# Tuning a nanobody against a TusA family sulfurtransferase

The target is a small TusA family sulfurtransferase from a Calditrichota bacterium, and the binder is a 116-residue nanobody (VHH). Nothing here has been tested at the bench: the structures and all effects on binding are model predictions.

Target sequence: MTIVVSKCLDCRGMDVFVSILKLPAALAPLRKGEVLELLSDDPAAHLDIAAWSRLTGYKLLDIYAREDFTRFFIQK

Starting nanobody: QVQLQESGGGLVQAGGSLRLSCVASGRTESINDMVWFRQAPGKERKFVAAILGESTFYAESVKGRFTISRDNAKNTVHLQMNSLKPEDTAVYYCHSRDESTREHYWGKGTQVTVSS

Modelled complex:
Amino acid sequence: MTIVVSKCLDCRGMDVFVSILKLPAALAPLRKGEVLELLSDDPAAHLDIAAWSRLTGYKLLDIYAREDFTRFFIQK
Amino acid sequence: QVQLQESGGGLVQAGGSLRLSCVASGRTESINDMVWFRQAPGKERKFVAAILGESTFYAESVKGRFTISRDNAKNTVHLQMNSLKPEDTAVYYCHSRDESTREHYWGKGTQVTVSS
């Protein structure tokens, strides 16, 4: 299975709260069904991105880990 | 500064259960989360379950079958895996990140093999 990413928002080095503030603007130009990749190394990201996904209705498709950051795949 | 060690893996038939443990040692005062990932051969490490404080989160493919829990007295997180499927076969890694230093810690992994 291949996820086609339309945009990457790199938030490494940021608190997840800052990442959440940036998400609406990053998602705005995407069409329904398109995928944003979010990069984050904040330990709170799993909790807060998941909560944000449920609140807004944007689907959190998958989460993958690299050695020092996490990739979140968010569908508009 | 922090070491993570997984245990509890093994060979089990489909439909069976395993309980994984991840023990944190060293300077654990700034460790507030524990995340389980799994990696099949040739694949990227994929999220399974996370516990942050009292909150828990699960990948859709394991919801209702896996339960993550914490024993703060032992600096230990458990992953109870029920109704196992061959698709759950992977090396399971625990991961944590120090809130103050932003350093990432990984365990060495424990193999889970589910036969049909």

The site spans a target helix (A44 to R54), the loop leading into it, and a neighboring strand that includes D62 to A65. Residues are numbered sequentially along each chain, not by an antibody scheme.

The starting nanobody makes heavy use of its framework. Its R45 and F47 form backbone hydrogen bonds with target A65 and I63, its E44 pairs with target R66 and R71, and its K46 pairs with target D62. The CDRs reach toward the helix and nearby loops. Each mutant is built on the current lead, meaning the best design so far, and compared with it.

## 1. V35S

Swapping V35 in CDR1 for serine makes the nanobody more likely to bind, by the model. The valine packs against target H46, whereas the serine hydrogen-bonds to it. A histidine ring has polar nitrogens, so a small hydroxyl is plausibly a better partner than a branched hydrocarbon.

The whole pose also shifts. Binder D33 now packs on target L47, F37 reaches H46, and T56 makes a backbone hydrogen bond to R54. Meanwhile, binder L52 leaves target A44 and L47, and R97 loses its hydrogen bond to the D41 backbone. The gain may owe as much to this reseating as to the serine's own bond. V35S becomes the current lead.

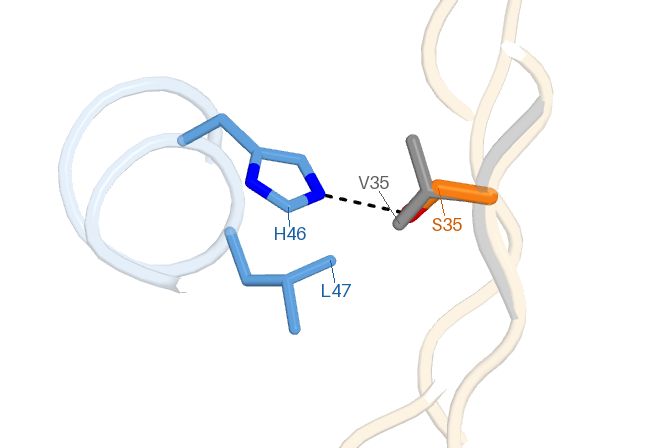
V35S beside target H46 and L47, with the old binder laid onto the new pose, the old side chain in gray, the new one in orange and target residues in blue. Only one of the repeated predictions is pictured each time, with dashes for its possible hydrogen bonds; the text counts only contacts that most of the models share.

## 2. T56D and R97K

This mutant combines T56D in CDR2 with R97K in CDR3, and predicted affinity is about unchanged. Position 56 keeps its backbone hydrogen bond to target R54. Lysine at 97 still packs on target A44 but lacks the arginine's salt bridge to D48, and binder H95 loses contact with target H46.

Either both swaps matter little or their effects cancel. Neither is carried forward.

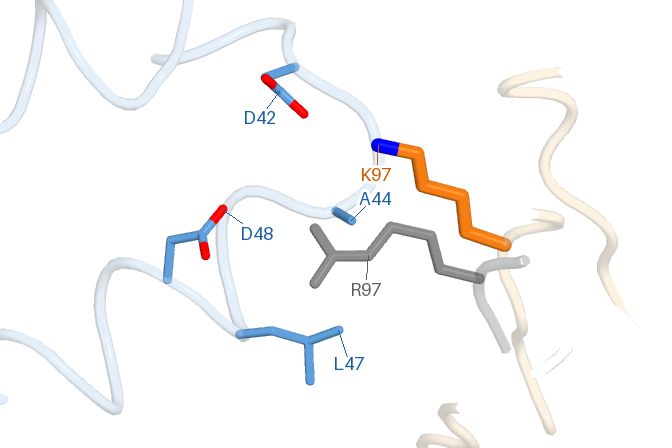
The R97K swap in the double mutant, with target D42, A44, L47 and D48.

## 3. R97K

With R97K alone, the nanobody is about as likely to bind as the current lead, by the model. Again the A44 contact survives, while the D48 salt bridge and the packing of binder H95 on target H46 disappear.

That salt bridge therefore seems to be worth little. Since the result matches the double mutant, T56D looks roughly neutral too. The lead keeps R97.

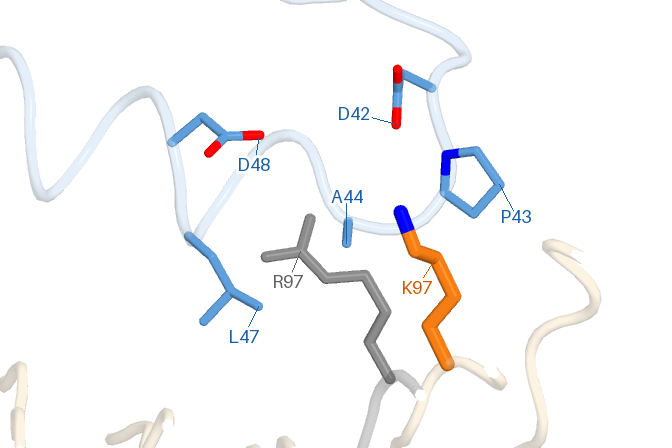
R97K with target D42, P43, A44, L47 and D48.

## 4. F57Y

F57Y, in CDR2, leaves predicted affinity essentially where it was. Both rings lie against A50, A51 and R54 on the target helix. The small alanines leave room for a flat aromatic side chain, and tyrosine's extra hydroxyl finds no new partner. The swap is not kept.

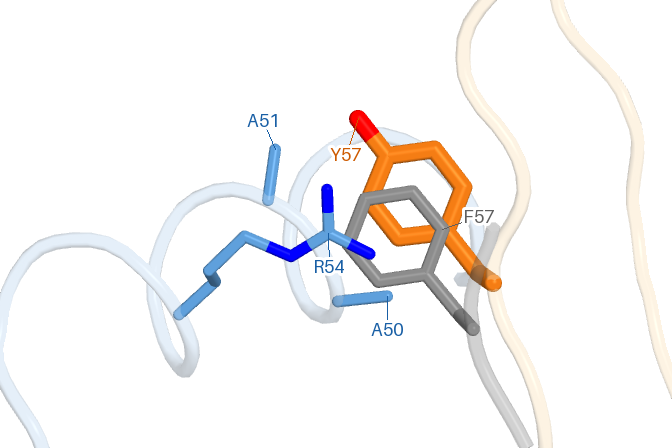
F57Y beside target A50, A51 and R54.

## 5. S35G

Changing S35 to glycine gives a mutant that is far less likely to bind, by the model. Glycine has no side chain to replace the serine's hydrogen bond with target H46, and the model can no longer place the nanobody with confidence.

Smallness alone is evidently not enough here. The hydroxyl probably matters, although glycine may also loosen the local backbone. S35 stays.

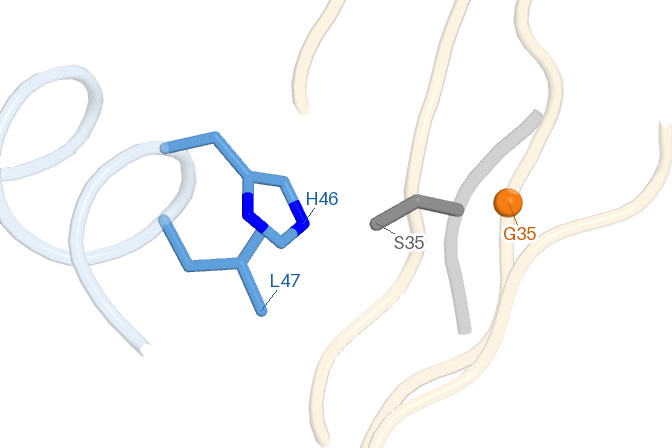
S35G with target H46 and L47.

## 6. H104A

Predicted affinity is higher with H104A, a swap in CDR3. The histidine packs on target P43, while the alanine only grazes it. Elsewhere, binder H95 gains a hydrogen bond to the P43 backbone.

One reading is that the bulky ring keeps CDR3 from settling against this target loop, so trimming it allows a better contact nearby. A residue that touches the target is not necessarily helping. The current lead now carries V35S and H104A.

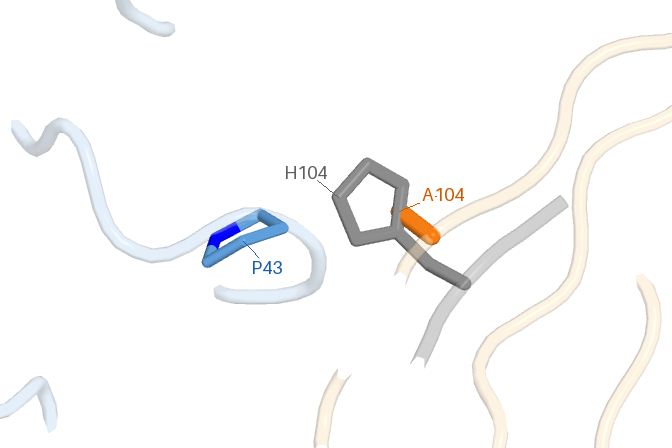
H104A next to target P43.

## 7. S35L

Putting leucine at 35 sends predicted affinity far lower. In the current lead, S35 both hydrogen-bonds to target H46 and packs against it. With leucine, no reliable pose emerges.

Leucine cannot make that hydrogen bond, and it is probably too large for a spot so close to the histidine ring. The mutant is dropped.

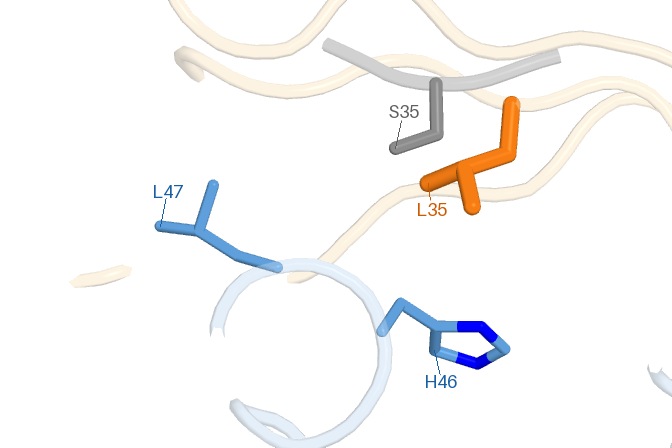
S35L with target H46 and L47.

## 8. S35V

S35V restores the starting residue, and the nanobody is far less likely to bind, by the model. The serine's hydrogen bond to target H46 is no longer possible, and the model finds no convincing placement.

The starting design does dock with valine here, but it has H104 and sits differently. The present arrangement appears to depend on serine, so the cost of a reversion can vary with its background. The lead is unchanged.

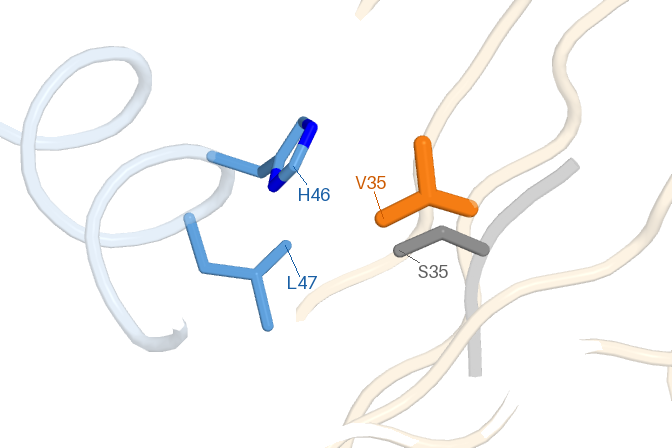
S35V with target H46 and L47.

## 9. F57Y and R97L

Together, F57Y in CDR2 and R97L in CDR3 give higher predicted affinity. Y57 covers the same target residues as phenylalanine: A50, A51 and R54. The arginine at 97 is by now only packing on target A44, and leucine extends that contact to P43. Binder S35 loses its packing on H46 but keeps the hydrogen bond, and binder H95 loses its bond to the P43 backbone.

Proline and alanine offer a small nonpolar patch that should suit leucine better than a long charged side chain. R97L is the likelier contributor, given that F57Y was neutral earlier, but this mutant alone cannot separate them. Both swaps enter the current lead.

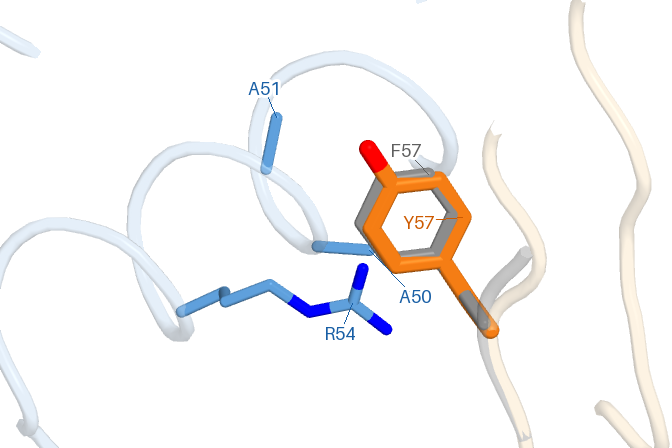
The F57Y swap in the double mutant, with target A50, A51 and R54.

## 10. S55Q

The CDR2 swap S55Q makes no real difference to predicted affinity. Serine has no consistent contact with the target, while the longer glutamine reaches R54 and hydrogen-bonds to it.

A bond between two flexible side chains may gain little, because both give up water and freedom of movement to form it. The lead retains S55.

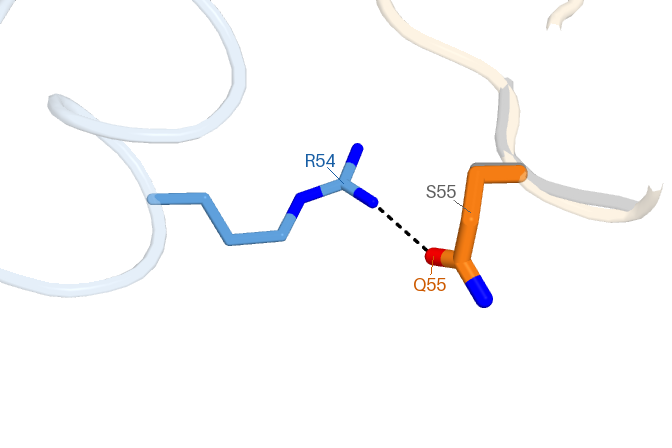
S55Q near target R54.

## 11. Y57F

Reverting with Y57F yields a mutant just about as likely to bind as the current lead, by the model. The ring still rests on target A50, A51 and R54.

This is a useful control, since it leaves R97L in place without its partner swap. The gain survives, which points to the leucine as its source and suggests that the tyrosine hydroxyl is dispensable. The lead keeps Y57.

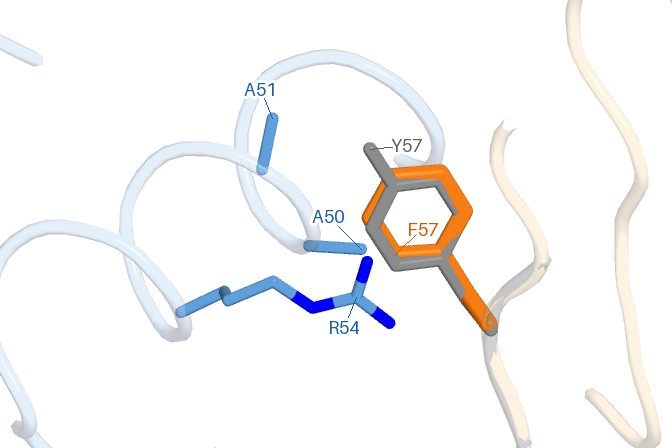
Y57F beside target A50, A51 and R54.

## 12. R102G

Predicted affinity is far lower when R102 in CDR3 becomes glycine. The arginine forms a salt bridge with target D42, in the loop before the helix. Glycine loses it and makes only glancing contact with P43.

Unlike the earlier bridge from position 97, this charge pair seems important, perhaps because it fastens CDR3 to the target loop. Added flexibility from glycine could also contribute. R102 stays.

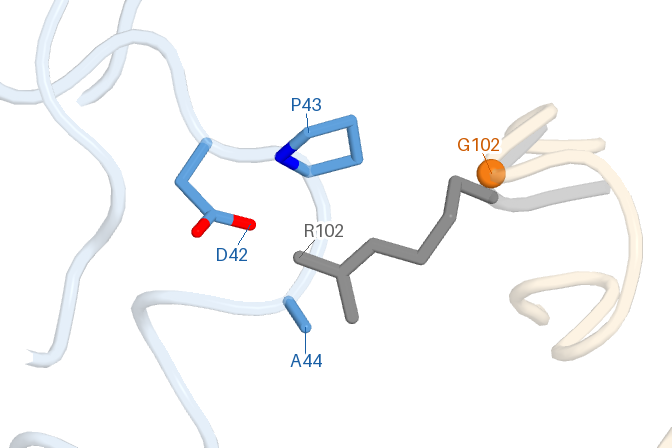
R102G with target D42, P43 and A44.

## 13. T56Y

With T56Y in CDR2, the nanobody is less likely to bind, by the model. The backbone hydrogen bond to target R54 is present before and after, so the contacts do not explain the drop.

Aspartate was tolerated here, which hints that the ring's bulk may be the problem. The swap is discarded.

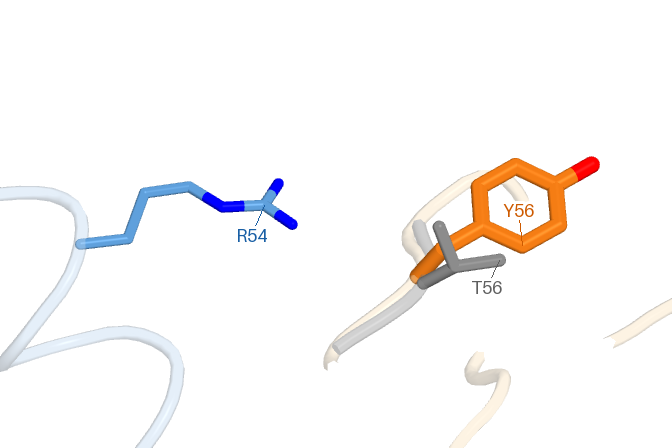
T56Y near target R54.

## 14. S35D and R102F

Pairing S35D in CDR1 with R102F in CDR3 leaves predicted affinity far lower. D35 still hydrogen-bonds to target H46. F102 packs on target P43 but gives up the D42 salt bridge. In the framework, E44 no longer packs on target R71, and W106 loses contact with A65.

The missing salt bridge is an obvious suspect, but the new charge at 35 could be just as costly, and this mutant cannot apportion the loss. Neither swap is kept.

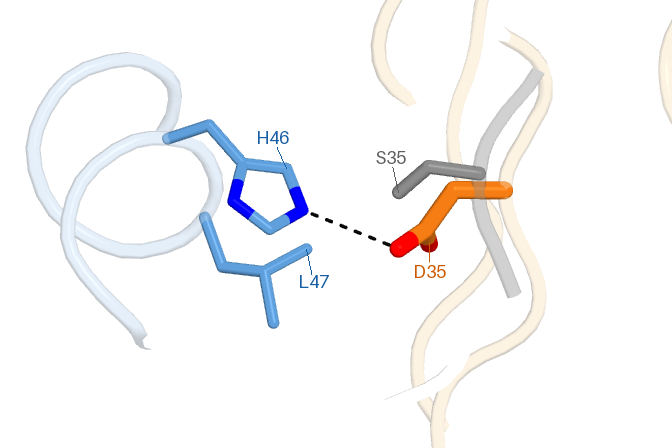
The S35D swap in the double mutant, with target H46 and L47.

## 15. R102L

R102L makes binding far less likely, by the model. Leucine cannot pair with target D42, and the complex has no dependable pose.

Leucine restores much of the bulk that glycine lacks, yet fares badly too. That suggests position 102 needs arginine's charge and reach, and that the leucine favored at 97 does not transfer to this spot. The current lead stands.

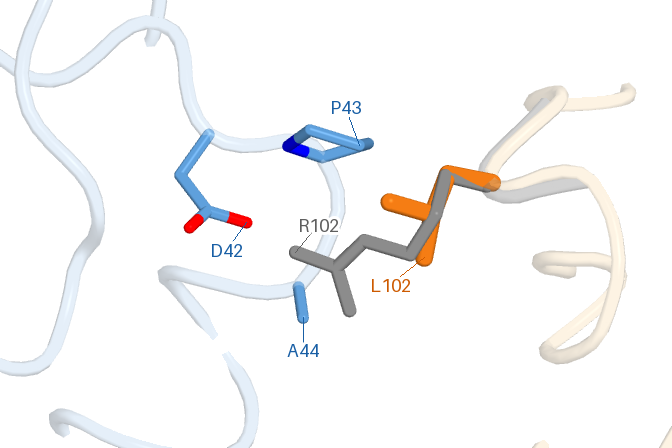
R102L, with the mutant laid onto the earlier design's pose, beside target D42, P43 and A44.

## 16. S35D

On its own, S35D gives far lower predicted affinity. The aspartate keeps a hydrogen bond to target H46, and binder R102 even gains packing on P43, so lost contacts do not account for the result.

A plausible cause is the cost of stripping water from a carboxylate inside the interface. This swap could explain the double mutant's drop by itself, leaving the effect of R102F unresolved. Serine stays.

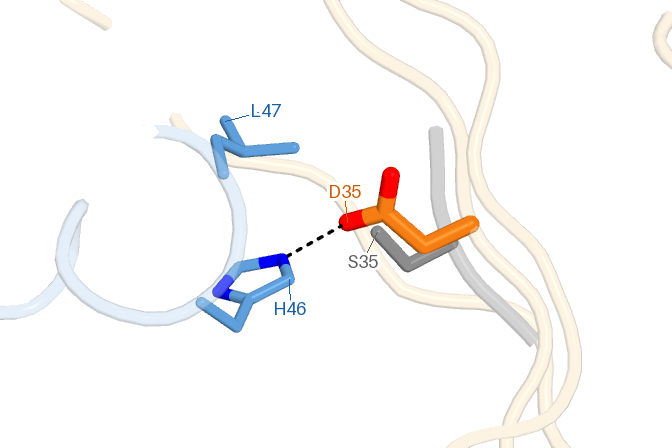
S35D alone, with target H46 and L47.

## The best design and what the target wants

The best design is mutant 9, which carries V35S, F57Y, R97L and H104A. Its predicted affinity is far higher than the starting nanobody's, and its interface is modelled with confidence.

Final nanobody: QVQLQESGGGLVQAGGSLRLSCVASGRTESINDMSWFRQAPGKERKFVAAILGESTYYAESVKGRFTISRDNAKNTVHLQMNSLKPEDTAVYYCHSLDESTREAYWGKGTQVTVSS

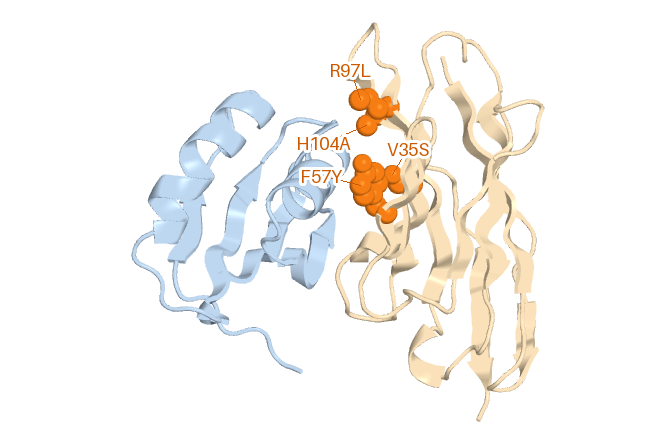
The whole final complex, with the target in pale blue, the binder in pale orange and the side chains that differ from the start as orange spheres.

The predictions favor a small, neutral hydrogen-bonding side chain facing target H46, supplied by binder S35, and a positive partner for target D42, supplied by R102. These are the most sensitive positions tried. Around target P43 and A44, they favor nonpolar packing from leucine at 97 and a small residue at 104. Either phenylalanine or tyrosine at 57 suits the helix face at A50, A51 and R54.

The framework supplies the rest of the modelled interface. Binder R45 and F47 pair with the target strand's backbone, E44 and K46 meet opposite charges, and F37 and W106 pack on target A65. None of these was swapped, so their individual importance is untested.

The predictions argue against glycine, aspartate or an aliphatic side chain at 35, glycine or leucine at 102, and tyrosine at 56. They also give little reason to chase an extra hydrogen bond to target R54 or to preserve a salt bridge with D48.